Tuning a nanobody against an XRE family regulator

The surface this nanobody covered was a short loop and the helices around it, a mix of hydrophobic side chains, exposed backbone and charged groups. It belongs to an XRE family transcriptional regulator from Alphaproteobacteria, and the sequence used may be just one domain of that protein. Every structure and binding change here was predicted by computer, not measured in the lab.

Target sequence: MACSREQDDELDLLRRRQLLDASDLGGVIRLRRERLGIAQFELASLAGIDPGNLSKIERGSRRSHLDTYLKLCGILGIDLFAEARS

Starting nanobody: QVQLVETGGGLVQPGGSLRLSCAASGFTFSDYHFGWARQVPGKGLEWVSYITSGGTTLYQDSVKGRFTISRDNAKSTVYLQMNSLKPEDTAVYYCATRKPDSIGDNPEVSWGQGTQVTVSS

Residues are numbered sequentially along each chain, not by an antibody scheme. The target's loop, G37, I38 and A39, runs between a helix ending at L36 and another carrying F41, E42, S45 and L46. A further helix supplies K71, G74 and I75.

In the starting model, the binder's CDR2 laid T52 and T56 against target L36, Y50 against I38 and E42, and L58 against I38, L46 and I75. From CDR3, R98 formed a salt bridge with target E42. The binder's framework joined in too, with W47 resting on target E42, S45 and L46. Each mutant was compared with the parent sequence, meaning the best design up to that point.

Mutant 1. The mutations modeled here were T52K in CDR2 and R98Y in CDR3, and together they appeared to leave binding about the same. K52 gave up threonine's contact with target L36 and took over arginine's roles, a salt bridge to E42 and a hydrogen bond to the G37 backbone. Y98 lay against target F41 and hydrogen-bonded to E42. The pose shifted, with binder Y50 gaining contacts as W47 lost them, so the trades may have canceled out. Neither mutation was kept.

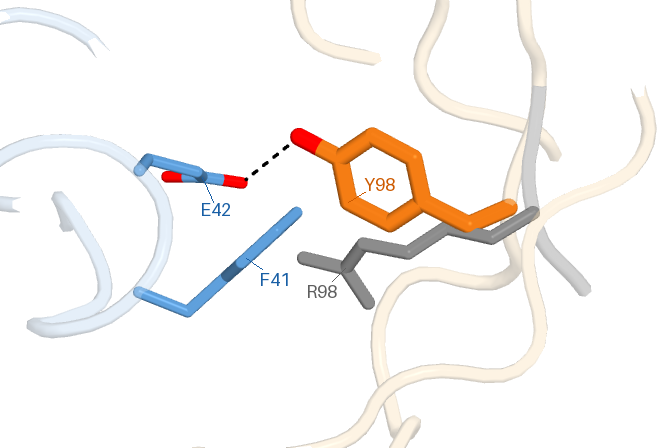
R98Y near target F41 and E42, with the old binder laid onto the new pose, the old side chain in gray, the new one in orange and target residues in blue. These views use one predicted model apiece and draw its polar contacts as dashes; the text goes by what most predictions agree on, which may be fewer bonds.

Mutant 2. What R98K did, basically, was boost predicted binding. Lysine kept the salt bridge to target E42 but dropped arginine's hydrogen bond to the G37 backbone. Meanwhile, binder T52 and D101 both settled against target I38, and D101 gained a hydrogen bond to the A39 backbone. The slimmer side chain may have let its neighbors move in while preserving the charge pair. This became the parent sequence.

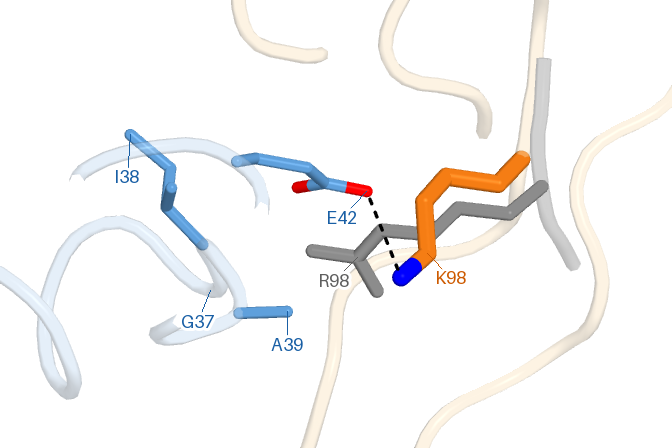
R98K with target G37, I38, A39 and E42.

Mutant 3. Carrying L58F in CDR2, the binder was predicted to bind far worse than the parent sequence. Leucine had nestled among target I38, L46 and I75, whereas the phenylalanine mutant could not be placed reliably. Both side chains are hydrophobic, so the likely trouble was shape, with a rigid ring too large for the spot.

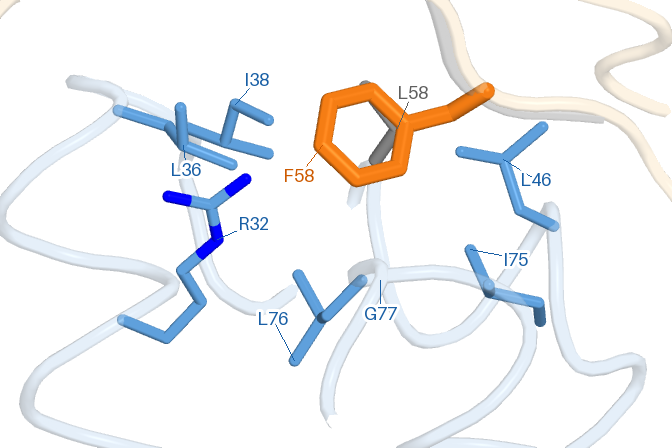
L58F laid onto the parent's pose, with target residues including I38, L46 and I75.

Mutant 4. In this model, D101L in CDR3 appeared to leave the binder much worse at binding. Leucine still lay along target G37, I38 and A39 and kept the backbone-to-backbone hydrogen bond with G37. It could not make aspartate's hydrogen bond to the A39 backbone, but that alone does not clearly explain so large a drop.

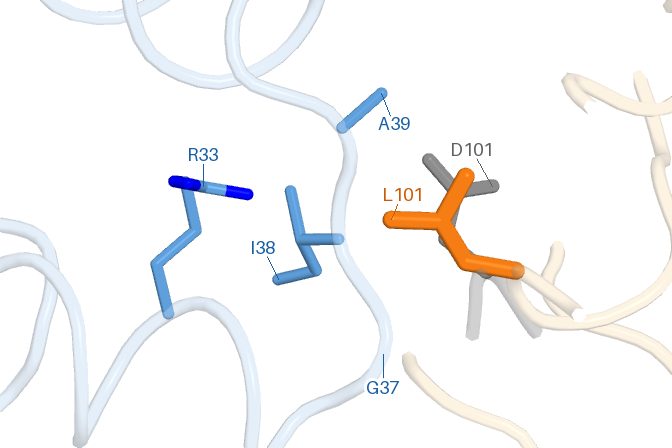
D101L with target R33, G37, I38 and A39.

Mutant 5. The way I read the prediction, T56L in CDR2 was a large loss for binding. Leucine touched target L36, just as threonine had. Elsewhere, however, binder H33 and D101 lost their hydrogen bonds to the G37 backbone, although Y50 picked one up, and T52 came off target I38. The extra bulk may have nudged the binder out of register with the loop.

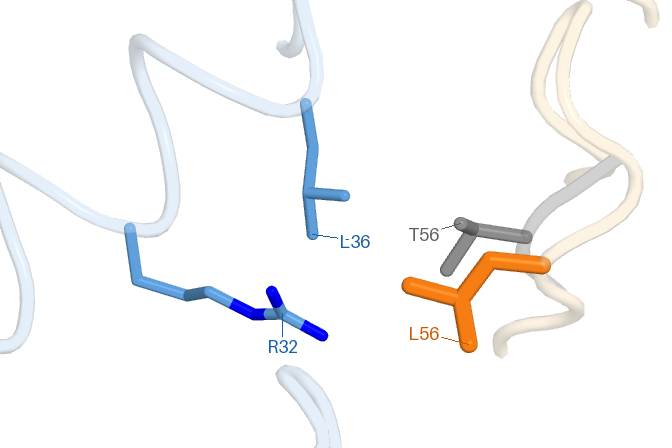
T56L with target R32 and L36.

Mutant 6. With Y50N and T57D, both in CDR2, predicted affinity was lower than for the parent sequence. Asparagine preserved tyrosine's hydrogen bond to target E42 but not its packing against I38 and E42. Binder position 57 went from grazing target I75 to having no stable contact, and D101 lost much of its hold on the loop. Losing the ring is a plausible cause, though the added negative charge could have contributed.

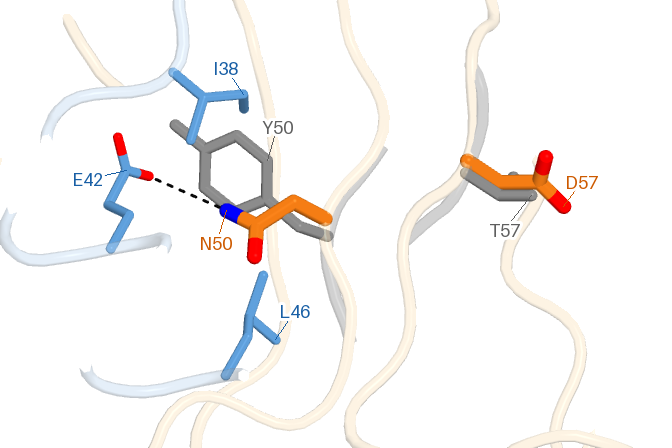
Y50N and T57D with target I38, E42 and L46.

Mutant 7. Here the model was given K98I, which appeared to impair binding severely. Lysine had paired with target E42, and with isoleucine there was no dependable pose. A shorter, purely hydrophobic side chain offers a carboxylate neither a charge nor a hydrogen bond, which probably explains the result.

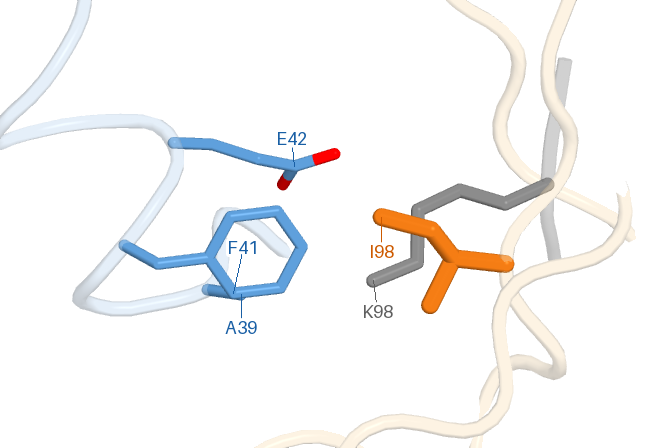
K98I with target A39, F41 and E42.

Mutant 8. What Y50T and Y59L in CDR2 did together was sharply reduce predicted binding. Threonine still hydrogen-bonded to target E42 but no longer reached I38, while binder position 59 only brushed target L46 and I75 before and after. Binder T52 also lost its contact with I38. As in mutant 6, a small polar residue at 50 kept the hydrogen bond in a losing design, hinting that the ring mattered, but Y59L may share the blame.

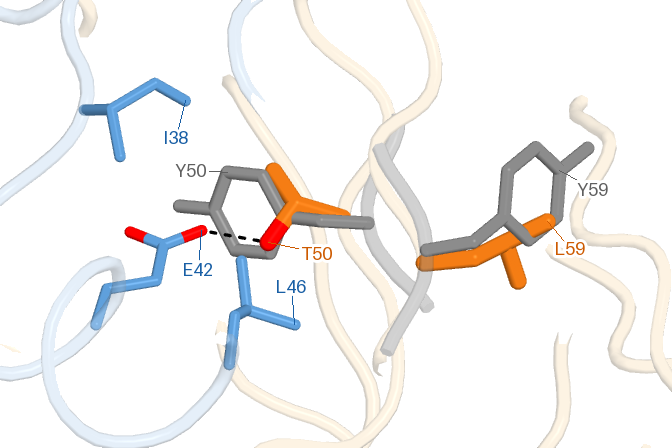
Y50T and Y59L with target I38, E42 and L46.

Mutant 9. With Y50W, the binder was expected to bind less well than the parent sequence. Tryptophan lay against target E42 and L46, giving up tyrosine's contact with I38 and its hydrogen bond to E42. Binder L58 and D101 came away from I38 as well. In these surroundings, the larger ring seemed to sit in a way that loosened the grip on that residue.

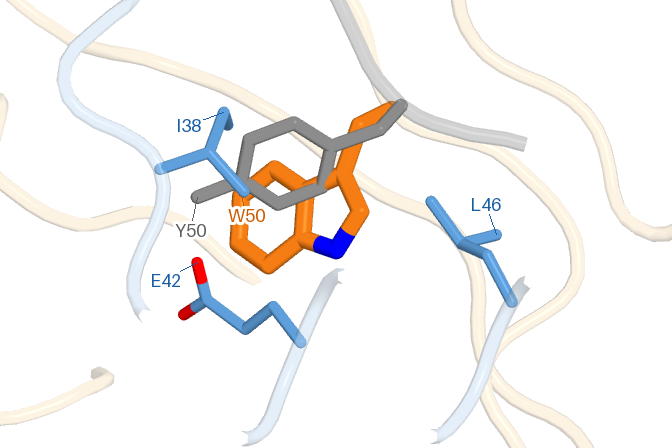
Y50W with target I38, E42 and L46.

Mutant 10. T52M appeared, in the model, to make the nanobody a far poorer binder. Threonine had fitted against target L36 and I38, and methionine produced no convincing complex. Length may have been a problem in this pose. The long lysine in mutant 1 was tolerated, but it came with a salt bridge, a second mutation and a shifted binder.

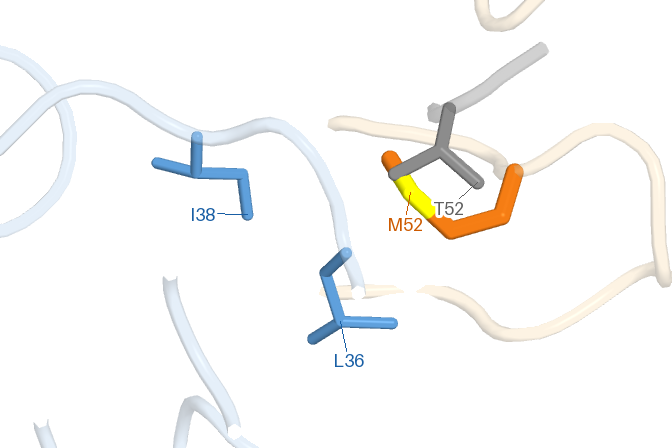
T52M with target L36 and I38.

Mutant 11. As I see it, D101Y was a predicted gain for binding. Tyrosine kept the packing along target G37, I38 and A39 and the backbone bond with G37, and binder I103 gained a contact with target E34. Like leucine in mutant 4, it lost the hydrogen bond to A39, so that bond was evidently dispensable. A flat ring with a polar tip may suit this spot better than leucine does, though the contacts do not settle why. The new parent sequence carried R98K and D101Y.

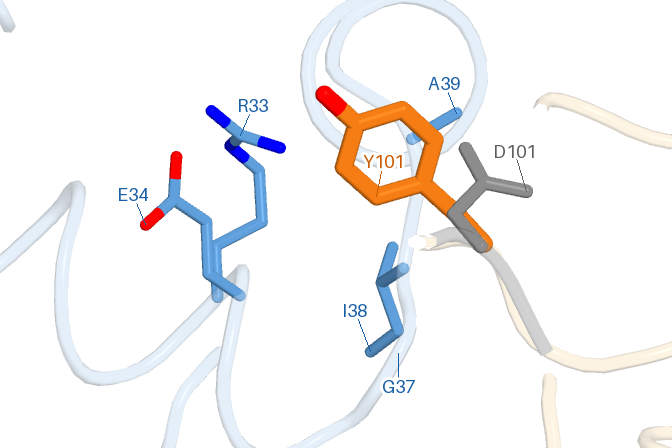
D101Y with target R33, E34, G37, I38 and A39.

Mutant 12. For I103T with V109Y, both in CDR3, computed affinity fell below that of the parent sequence. Isoleucine had rested on target E34, which the smaller threonine hardly reached. Valine had only skimmed target E42, whereas tyrosine hydrogen-bonded to it and lay against F41. The loss at 103 may have outweighed those new contacts, but the pair cannot show which mutation was responsible.

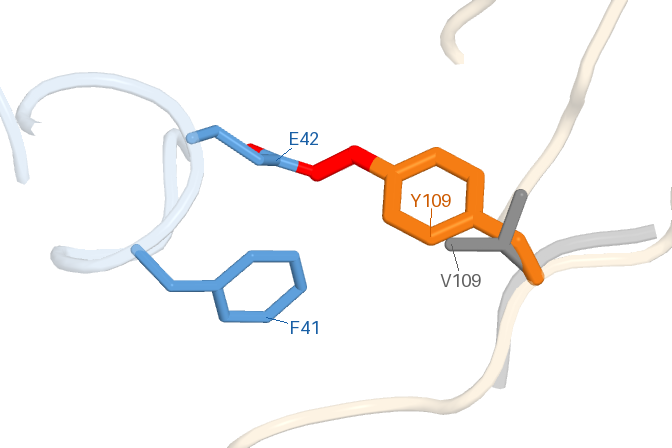
V109Y with target F41 and E42.

Mutant 13. This model combined H33N in CDR1 with I103T, and binding appeared to suffer. Asparagine reproduced histidine's hydrogen bonds to the backbone of target L36 and G37. Threonine touched target G37 instead of E34, and binder Y101 lost its backbone bond with G37 and its packing on I38 and A39. I103T had now appeared in two losing pairs, which made it a suspect, though it had not been tested alone.

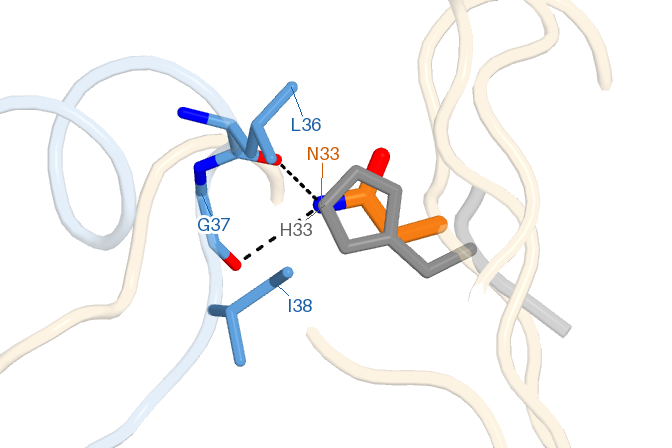
H33N with target L36, G37 and I38.

Mutant 14. In essence, what Y50S and L58Y did was cut predicted binding drastically. Binder Y50 and L58 had both pressed on target I38, and the mutant had no trustworthy pose. Serine removed a ring where small residues had already fared badly in pairs, and tyrosine added one where phenylalanine had failed. Either could have been enough.

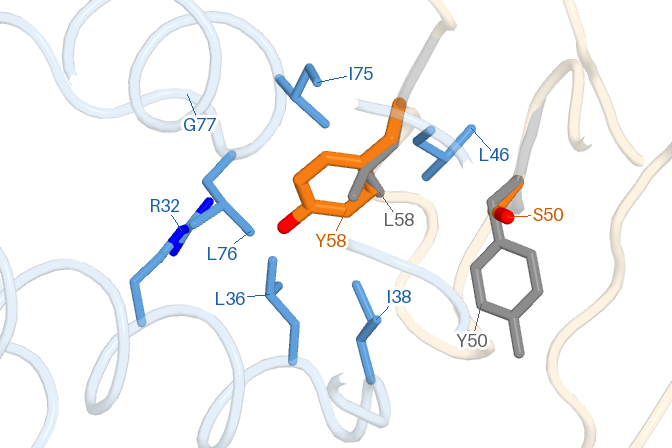
L58Y and Y50S laid onto the parent's pose, with target residues including I38, L46 and I75.

Mutant 15. Carrying T56S, the binder was essentially unchanged in predicted binding. Threonine had packed against target L36, while serine made only glancing contact with R32 and L36. That packing seemingly counted for little, and the position tolerated shrinking better than it had tolerated leucine. The parent sequence stayed as it was.

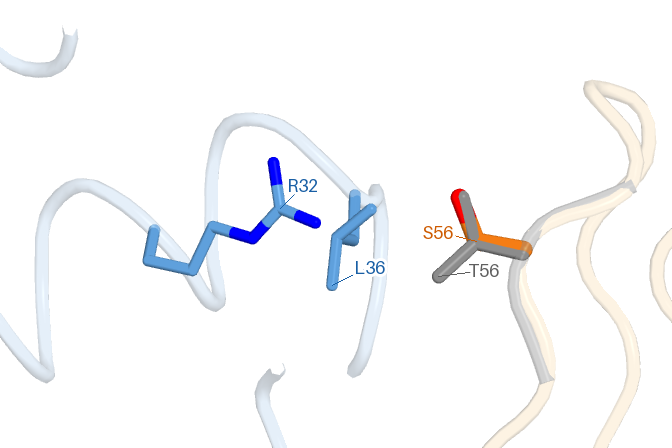
T56S with target R32 and L36.

Mutant 16. In this model, T56S together with P100G in CDR3 appeared to leave the binder far worse at binding. No reliable pose emerged, although proline had only grazed target G37. Since T56S alone was neutral, the result points to P100G, at least in this combination. Proline restricts the backbone and glycine frees it, so CDR3 may have lost a useful shape.

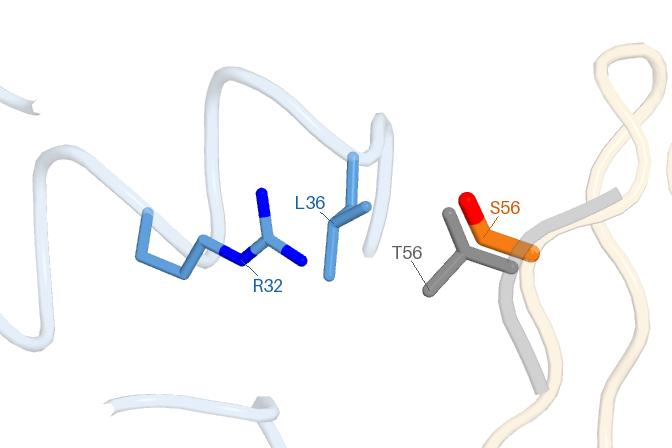
T56S with target R32 and L36.

Mutant 17. On my reading, Y50W with V109Y was a gain for predicted binding. Unlike in mutant 9, tryptophan held on to both target I38 and E42. Y109 packed against E42 and hydrogen-bonded to it, where valine had scarcely touched, and binder K98 regained packing on E42 and bonded to the G37 backbone. Binder H33 and Y101 lost their own bonds to G37. Both mutations had featured in earlier losses, so their surroundings appeared to matter. Both joined the parent sequence.

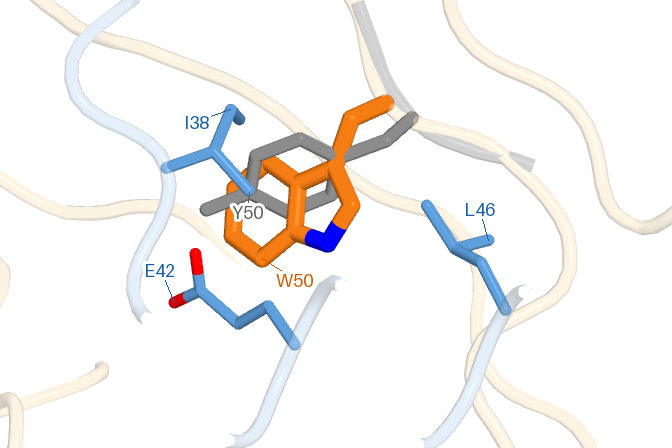
Y50W with target I38, E42 and L46.

Mutant 18. With the reversion Y109V, predicted affinity was lower than for the parent sequence. Valine barely reached target E42, losing tyrosine's packing and hydrogen bond. Binder H33 and Y101 recovered their bonds to target G37, but K98 lost its own, and I103 came off G37 and I38. This isolated Y109 as a contributor alongside W50, probably because it is long enough to bring a hydroxyl to the glutamate.

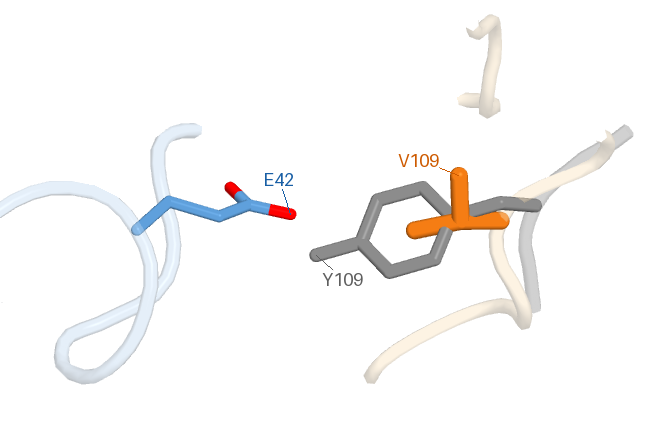
Y109V with target E42.

Mutant 19. The changes modeled in this case were P107E and Y109R in CDR3, and they appeared to impair binding heavily. Proline had sat lightly by target A39 and E42, tyrosine had bonded to E42, and the mutant found no credible pose. Arginine could in principle pair with E42, but the new glutamate may have repelled it or, by replacing proline, loosened CDR3. The two effects could not be separated.

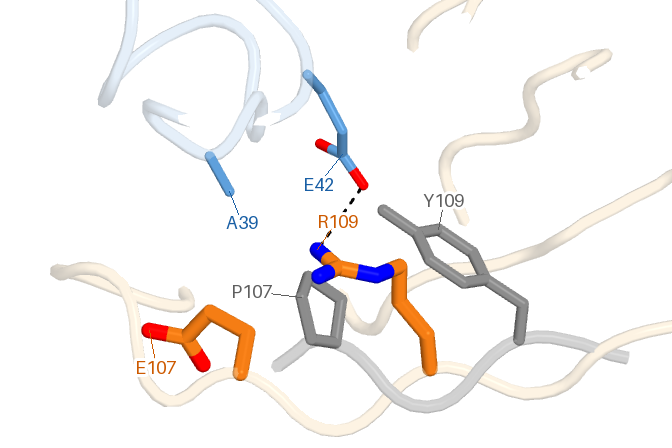
Y109R and P107E with target A39 and E42.

The best design overall was mutant 17, carrying Y50W, R98K, D101Y and V109Y. It was predicted to bind far better than the starting nanobody, with a confidently modeled interface.

Final sequence: QVQLVETGGGLVQPGGSLRLSCAASGFTFSDYHFGWARQVPGKGLEWVSWITSGGTTLYQDSVKGRFTISRDNAKSTVYLQMNSLKPEDTAVYYCATKKPYSIGDNPEYSWGQGTQVTVSS

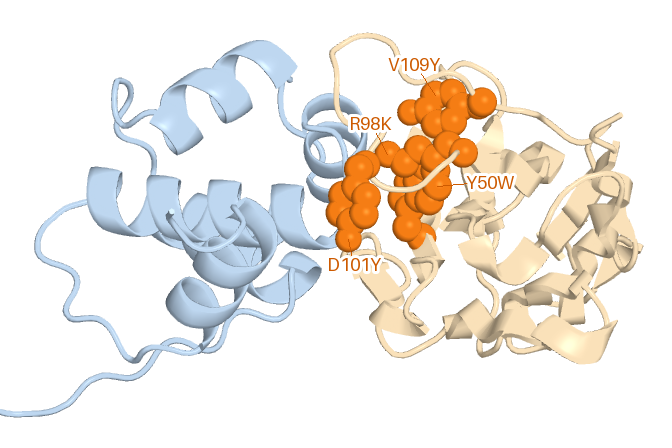
The final complex, with the target in pale blue, the binder in pale orange and the side chains that differ from the start as orange spheres.

The predictions favored a binder that surrounded target E42 with both charge and aromatic surface. Lysine at binder position 98 supplied the salt bridge, tyrosine at 109 added a hydrogen bond, and W47 and W50 packed against the same glutamate. An aromatic residue seemed to suit position 50, though tryptophan appeared in a winning design only alongside Y101 and Y109.

On the target's hydrophobic patch of I38, L46 and I75, the models favored leucine at binder position 58. Beside target L36, they favored small residues, with threonine at 52 and threonine or serine at 56. Around the target's loop, the best design used H33 and K98 to bond to exposed backbone, Y101 to cover G37 and hydrogen-bond to R35, and I103 to lie across E34, G37, I38 and A39.

The predictions argued against a ring at binder position 58, methionine at 52, leucine at 56 or 101, and isoleucine at 98. Less firmly, because these changes came in pairs, they disfavored small polar residues at 50 and 103 and the removal of the CDR3 prolines at 100 and 107.